Nanobody mutations against a bacterial DUF7723 domain-containing protein

The target was a bacterial DUF7723 domain-containing protein: MPDIKSIADGADIIVNGYAFTRKDDCIHVLNLNSPDKAVVFSLDGEVLETTMDDIELSIASRYLKQNLKFMED

The starting nanobody, numbered sequentially along its chain, was: QWQLVESGGGLVQAGGSLRLSCTASGFPIRRAAVGWYRQTAGNEREWVAFITPLSGTLYADSVKGRFTISRDNAKNTVYLQMNSLKPEDTAVYYCAAYLGSSDDASWGQGTPVTVSS

This is the structural model for those sequences.
């Protein structure tokens, strides 16, 4: 059946099951293993919106900071 | 028990447009991630588009620039606007909703789309 990992083909970066996509001066993050968990970061790393709890946010934020340079054009 | 119902499929000439709808009952669509998939005879379902609970969108390369996924939380509905349709877009289109593990998607029954040349 449909592989949700195919969604990853539409993302800019995949880090440990999280898909990162830059759009309109924001970075959208999606948990590919639990896709109802998402966060939107500003380019400065501020959380703009989230469905994640604080622990998951901390993880996603760390991955963003470690990989942000790969998403800047 | 929650359900998804797709609608809006039909016959359209190449170059035309259709808008598909995926309406949820039994849960608020705003809390779910929703994907559109399509399937032709003898093939596996193919991912087409995806919308997160925060309205982030992703598209398969084959539809980028032609298809747009959107959400209307007041109507509990996700849409797929399909423009510049091609015969290779002919398929049965399914929506899937994810509210938890990616392995536990809820599926609609599908809506057929035929694009004639």
């Amino acid at each position: 059946m449909p592989d949700i990992k195919s969604i990853a083909d539409g993302a800019d970066i995949i880090v440990n099951g999280y898909a990162f996509t830059r759009k309109d001066d924001c970075i959208h993050v999606l948990n590919l293993n639990s896709p109802d968990k998402a966060v939107v970061f500003s380019l400065d790393g501020e959380v703009l919106e989230t469905t994640m709890d604080d622990i998951e946010l901390s993880i996603a934020s760390r991955y963003l900071k470690q990989n942000l340079k790969f998403m800047e054009d | 028990q929650w359900q998804l119902v797709e609608s809006g499929g039909g016959l359209v000439q190449a170059g035309g447009s259709l808008r598909l709808s995926c309406t949820a009952s039994g849960f608020p669509i705003r809390r779910a991630a929703v994907g559109w998939y399509r399937q032709t005879a003898g093939n596996e379902r193919e991912w087409v588009a995806f919308i997160t609970p925060l309205s982030g969108t992703l598209y398969a390369d084959s539809v980028k620039g032609r298809f747009t996924i959107s959400r209307d939380n007041a109507k509990n509905t996700v849409y797929l606007q399909m423009n510049s349709l091609k015969p290779e877009d002919t398929a049965v289109y399914y929506c899937a909703a994810y509210l938890g593990s990616s392995d536990d998607a809820s599926w609609g029954q599908g809506t057929p789309v035929t694009v004639s040349s």

Every structure and outcome here reflects a computed view of the interface, not a laboratory measurement.

The first mutant changed L to I at position 54 in CDR2, where the leucine lay against target A38, V39, V40, E49, T50 and T51. Predicted binding strength seemed lower than for the starting design, which remained the template, the best design so far. No reliable pose emerged, but branching next to the backbone may have suited this patch poorly.

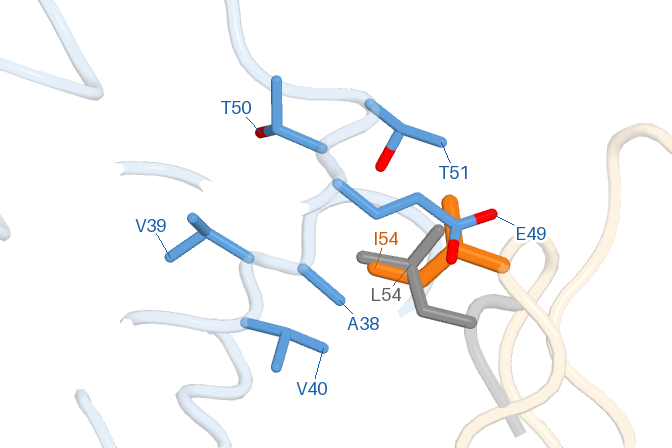
L to I at position 54, with the old side chain gray, the new one orange and target residues, including A38, V40 and T50, blue. The close-ups each come from a single predicted structure, whose polar contacts are dashed; the text follows the consensus of the predictions, so the two can differ.

The next mutant combined F to Y at position 50 in CDR2 with S to K at position 102 in CDR3. The phenylalanine had touched target I7, L30 and P35, while the serine had hydrogen-bonded to the backbone of target L32 and N33 and rested on P35. The pair weakened the predicted interaction. The binder could not be placed with confidence, and neither mutation could be blamed alone.

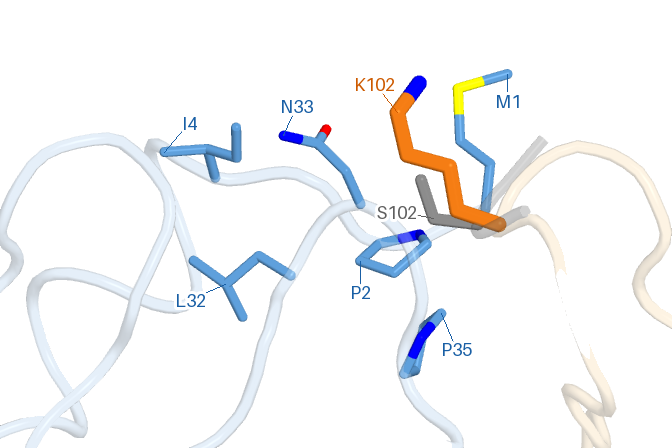
S to K at position 102, near target L32, N33 and P35.

G to I at position 100 replaced a CDR3 glycine whose backbone hydrogen-bonded to target S34 and D36. Binding was expected to be far weaker than the template's. There was no dependable pose, though a branched side chain could plausibly have hindered the loop's close approach.

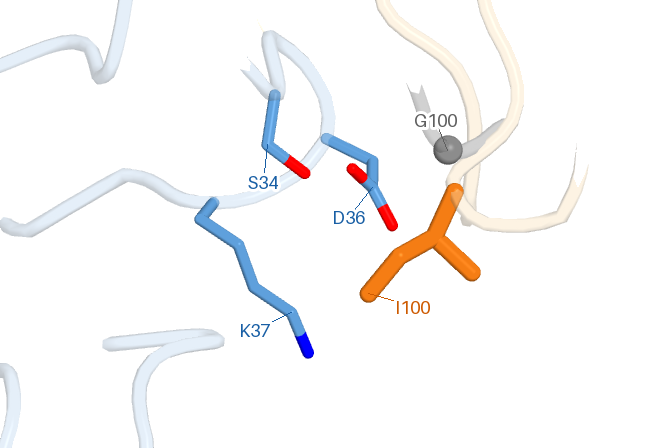
G to I at position 100, near target S34, D36 and K37.

In CDR1, A to F at position 33 enlarged a residue that sat against target P35. Computed binding strength fell far below the template's. The binding mode was uncertain, but there was probably too little room for a ring beside this target loop.

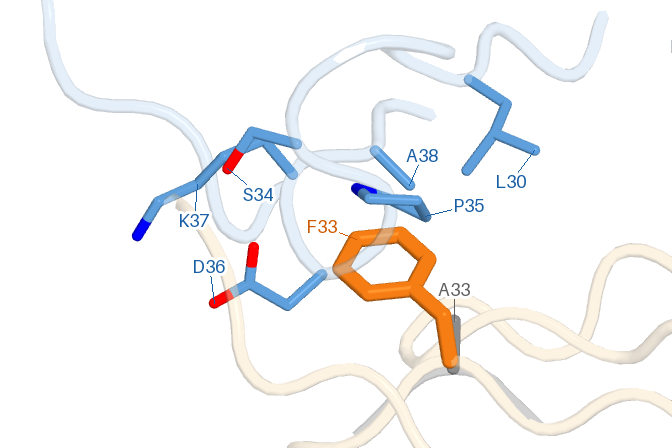
A to F at position 33, overlaid on the template's pose near target S34, P35 and D36.

P to L at position 53 in CDR2 came with G to A at position 100. The proline had leaned on target D36, and the glycine's backbone had bonded to target S34 and D36. Together they greatly weakened the modelled interaction and left no trustworthy pose. Either could have crowded the same target loop.

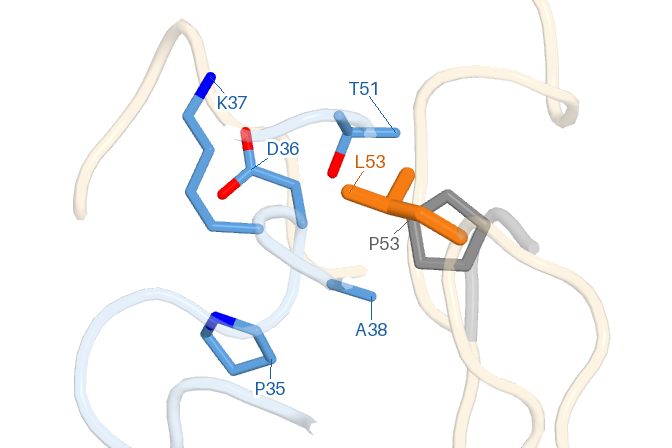
P to L at position 53, overlaid on the template's pose near target D36, A38 and T51.

Another mutant paired L to R at position 54 with Y to F at position 59, both in CDR2. The leucine had covered the target patch around V40 and T50, whereas the tyrosine only grazed target G10. Expected binding was much weaker than the template's, with no convincing pose. A charge on that largely nonpolar patch was a plausible cause, although the arginine was never tested alone.

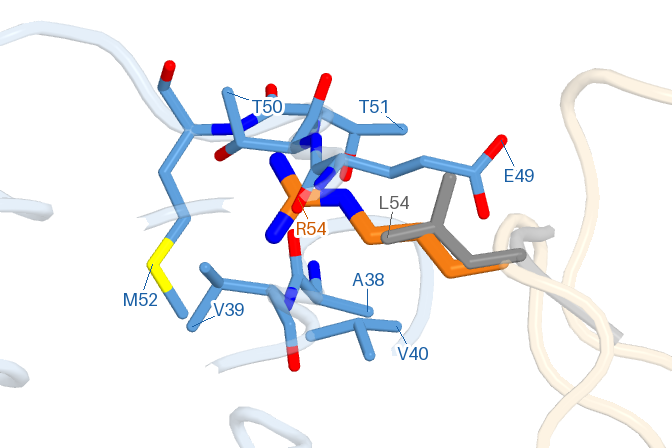
L to R at position 54, overlaid on the template's pose near target V40, E49 and T50.

P to V at position 53 was then combined with L to R at position 99 in CDR3. The proline had contacted target D36, which the leucine only brushed. Predicted binding strength seemed higher than the template's, and both mutations were carried forward. Binder V53 reached target T51 as well as D36, while R99 stayed marginal. Elsewhere, binder L58 gained target I7, binder F50 lost target P35, and binder G100 lost its bond to target D36. The valine's extra packing may have helped, but the credit could not be divided.

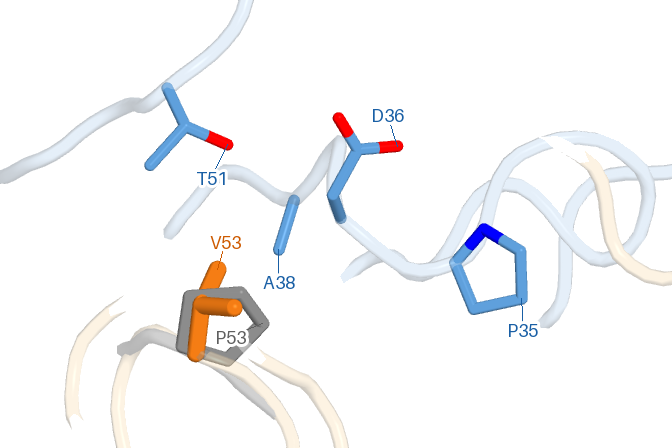
P to V at position 53, near target D36 and T51.

Within CDR2, L to F at position 54 came with G to L at position 56. The leucine had occupied the patch around target V40, and the glycine scarcely reached target H28. The pair strengthened the predicted interaction, and this mutant became the template. Binder F54 covered target A38, V40, E49, T50 and T51, and binder L56 lay across target T21, K23 and H28. Binder G100 gained a backbone bond to target S34, although V53 lost its packing and L58 lost target A11. Burying more of the target's strand surface probably helped, through either mutation or both.

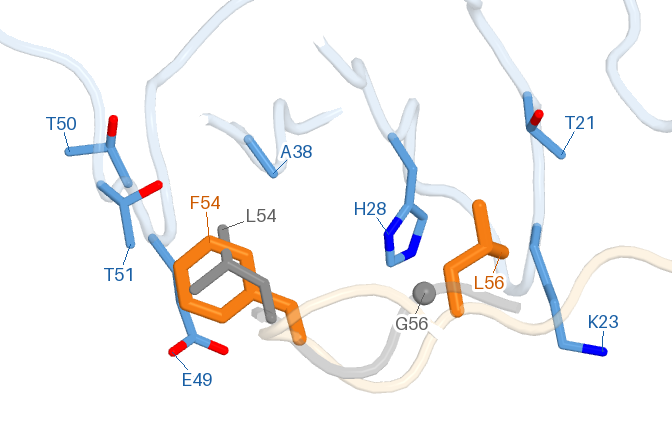
L to F at position 54 and G to L at position 56, near target T21, K23, H28, A38 and T50.

F to Y at position 54 added a hydroxyl to the ring lying on target A38, V40 and E49 through T51. Binding was expected to be weaker than the template's. The tyrosine kept those contacts and added hydrogen bonds to the backbone of target T50 and T51, so the contacts did not explain the loss. Perhaps the bonds failed to repay the cost of stripping water from the hydroxyl.

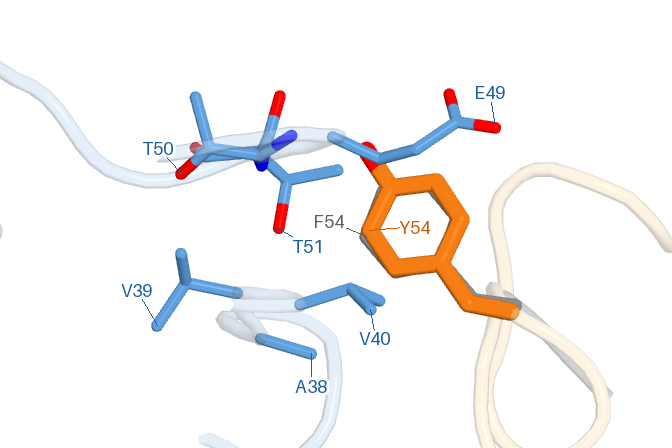
F to Y at position 54, near target V40, T50 and T51.

In CDR3, Y to F at position 98 removed the hydroxyl from a ring touching target I4 and P35. Modelled binding strength seemed about level with the template's, and the tyrosine was retained. The phenylalanine kept both contacts and added target P2, which binder R45 lost. The ring apparently mattered more than its hydroxyl.

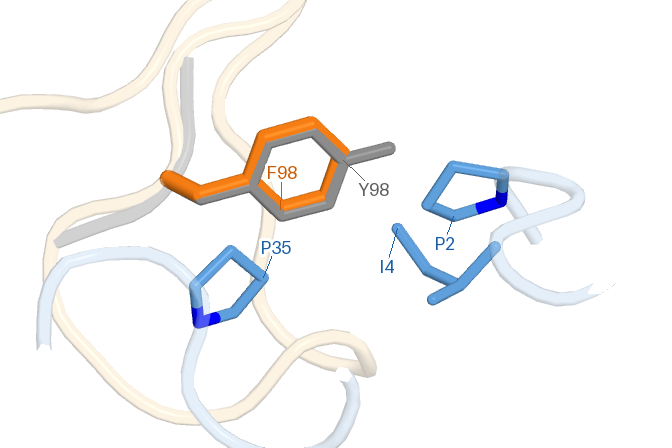
Y to F at position 98, near target P2, I4 and P35.

G to V at position 100 was paired with D to G at position 103, also in CDR3. The glycine's backbone had bonded to target S34, and the aspartate had no consistent partner. These mutations weakened the computed interaction. Binder V100 touched target T51 in place of that bond, and G103 made no lasting contact. Binder F50 regained target P35, but binder A33 lost it, and binder S102 lost target I4 and its bond to L32. The loop probably shifted, which either mutation could have caused.

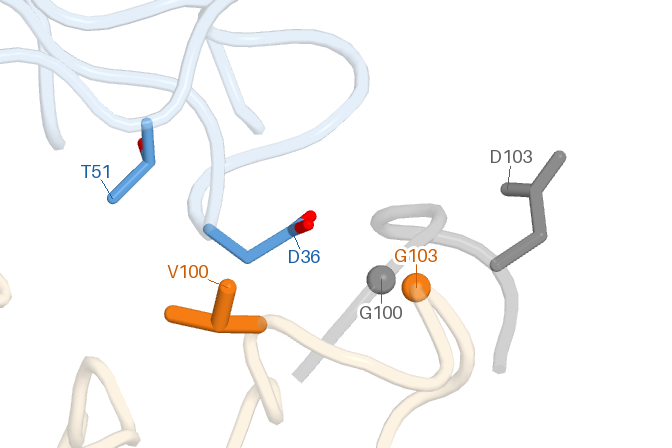
G to V at position 100 and D to G at position 103, with the template overlaid on the new pose near target D36 and T51.

F to V at position 54 shrank the residue spanning target A38, V40 and E49 through T51. Expected binding was far weaker than the template's. The valine no longer reached target T50 or T51. Binder V53 picked up target D36 and T51, while binder G100 lost its bond to target S34. Valine seemed too short for the patch and, like isoleucine, branched close to the backbone.

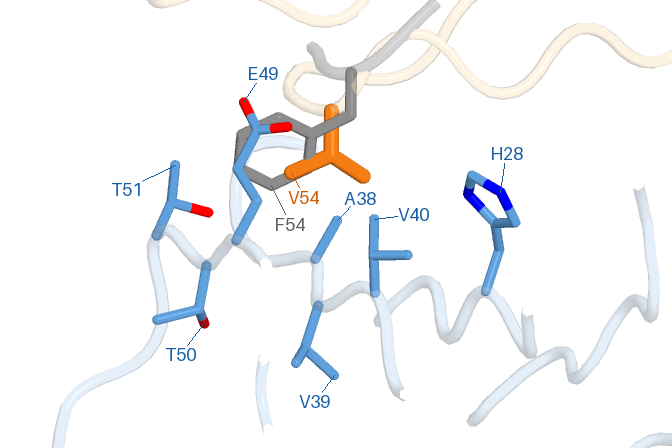
F to V at position 54, near target A38, V40, E49, T50 and T51.

L to T at position 56 altered the side chain lying across target T21, K23 and H28. Predicted binding strength came out lower than the template's. The threonine kept only target H28, to which it hydrogen-bonded, and binder T57 gained a bond to target K23. These polar contacts apparently did not make up for the leucine's broader packing.

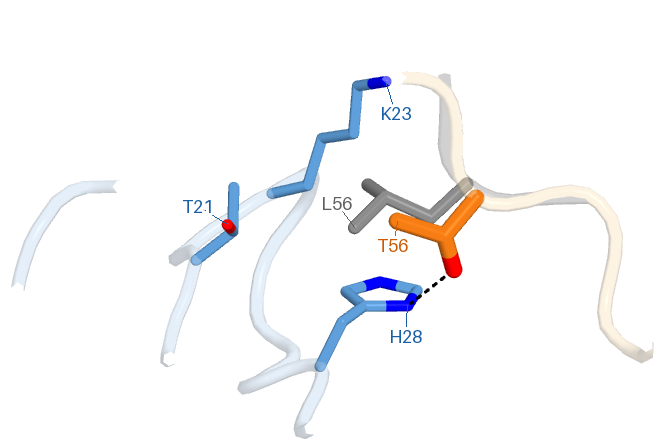
L to T at position 56, near target T21, K23 and H28.

A to G at position 33 removed the methyl group that rested on target P35. This strengthened the modelled interaction, and the glycine joined the template. It only skimmed target P35 and D36, but binder F50 now met target P35 and binder V53 met target D36. Losing the methyl may have let these neighbors settle closer.

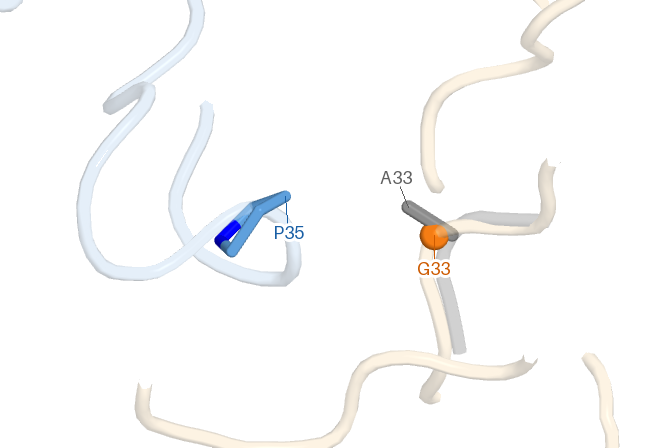
A to G at position 33, beside target P35.

G to N at position 33 put a polar side chain where the glycine had lightly touched target P35 and D36. Binding was expected to be far weaker than the template's. No reliable pose was found, but the result fitted the idea, suggested by phenylalanine earlier, that this site had little room.

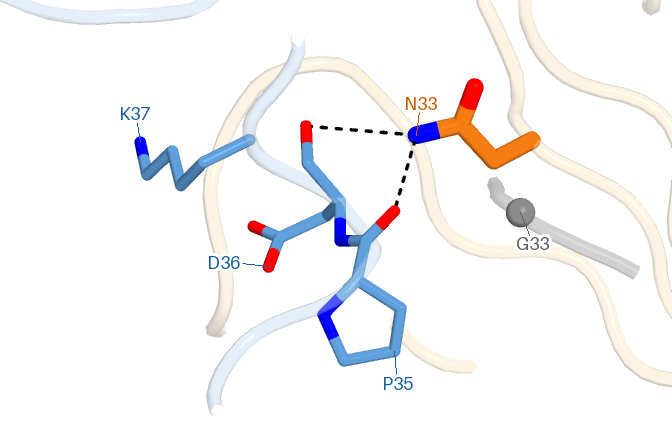
G to N at position 33, near target P35, D36 and K37.

F to Y at position 54 was next combined with L to D at position 56, changing the residues on the target's V40 and H28 patches respectively. Computed binding strength was far below the template's, and the pose was unresolved. Tyrosine had already been unfavorable alone, and aspartate probably sacrificed nonpolar packing despite the nearby positive charge of target K23.

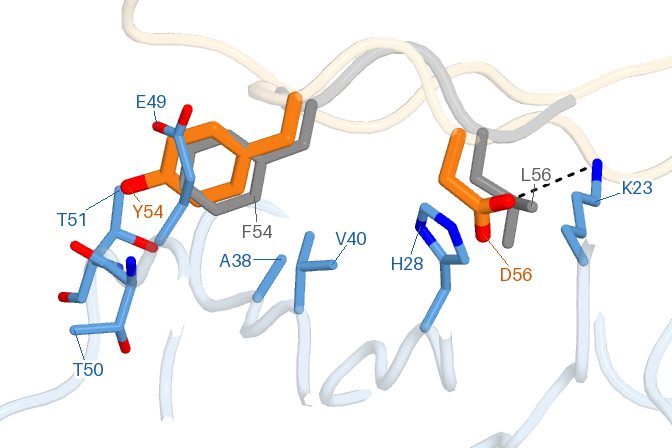
F to Y at position 54 and L to D at position 56, near target K23, H28, V40 and T50.

F to N at position 54 came with Y to N at position 59. The first ring had covered the patch around target V40, and the second had just reached target G10. The pair sharply weakened the predicted interaction, leaving no credible pose. Loss of the well-packed phenylalanine seemed the likelier cause, though this mutant did not isolate it.

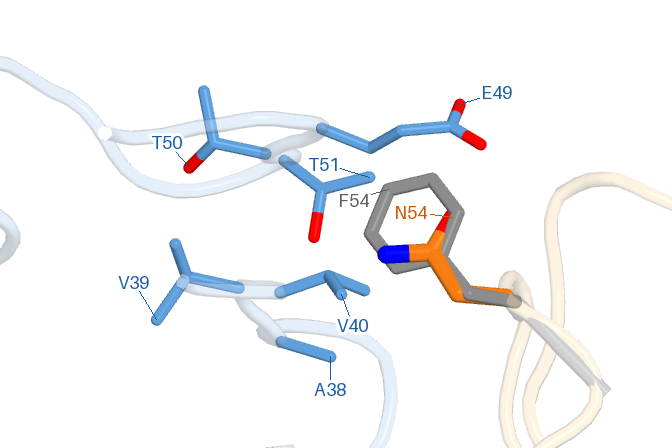
F to N at position 54, overlaid on the template's pose near target A38, V40 and T50.

L to N at position 56 was paired with L to V at position 58 in CDR2. The former leucine had covered target T21, K23 and H28, while the latter had only glancing contact with target I7, G10, A11, T21 and L30. Expected binding was much weaker than the template's. Binder V58 settled on target I7 and G10, but binder N56 retained only target H28. That echoed the threonine mutant, although the valine may also have contributed.

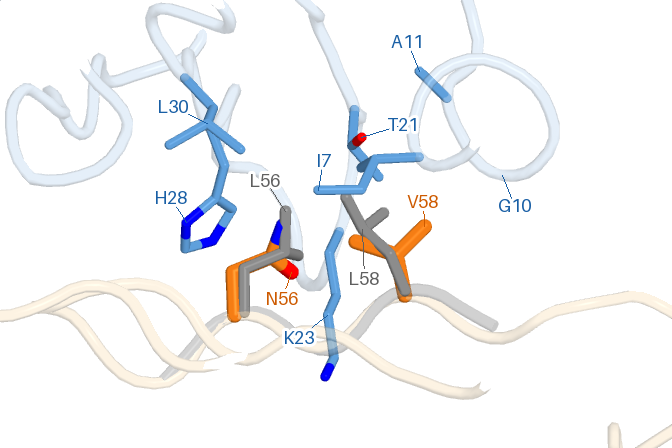
L to N at position 56 and L to V at position 58, near target I7, G10, T21, K23 and H28.

The best design carried A to G at position 33, P to V at 53, L to F at 54, G to L at 56 and L to R at 99. It was predicted to bind far better than the start, with moderate confidence in its interface.

Its sequence was: QWQLVESGGGLVQAGGSLRLSCTASGFPIRRAGVGWYRQTAGNEREWVAFITVFSLTLYADSVKGRFTISRDNAKNTVYLQMNSLKPEDTAVYYCAAYRGSSDDASWGQGTPVTVSS

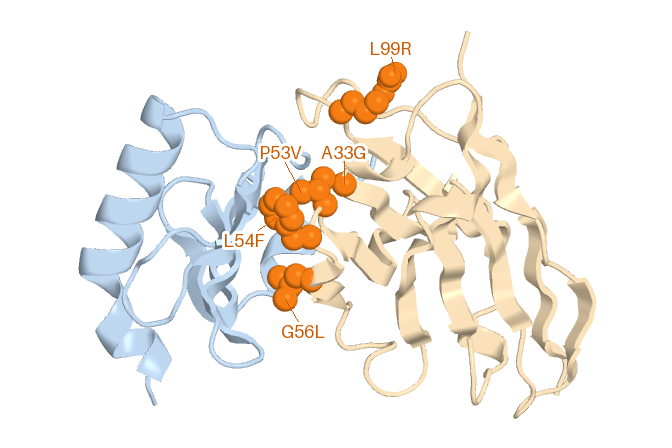
The whole final complex, with the target pale blue, the binder pale orange and side chains that differ from the start as orange spheres.

Overall, the predictions favored a binder that laid nonpolar CDR2 side chains across the target's strands: phenylalanine at 54 on target A38, V40 and E49 through T51, and leucine at 56 on target T21, K23 and H28. Beside the target loop from S34 to D36, they favored glycine at binder positions 33 and 100. Valine at 53 and arginine at 99 were favored only as a pair, and either tyrosine or phenylalanine served at 98. Binder F50 and S102 also held target P35, while the unmutated framework residues Y37, R45, W47 and W107 covered the target's N-terminal stretch. The predictions argued against larger residues at 33 or 100, beta-branched or polar ones at 54, and short polar ones at 56. At 54 and 56, extra hydrogen bonds did not match the predicted benefit of well-fitted nonpolar side chains.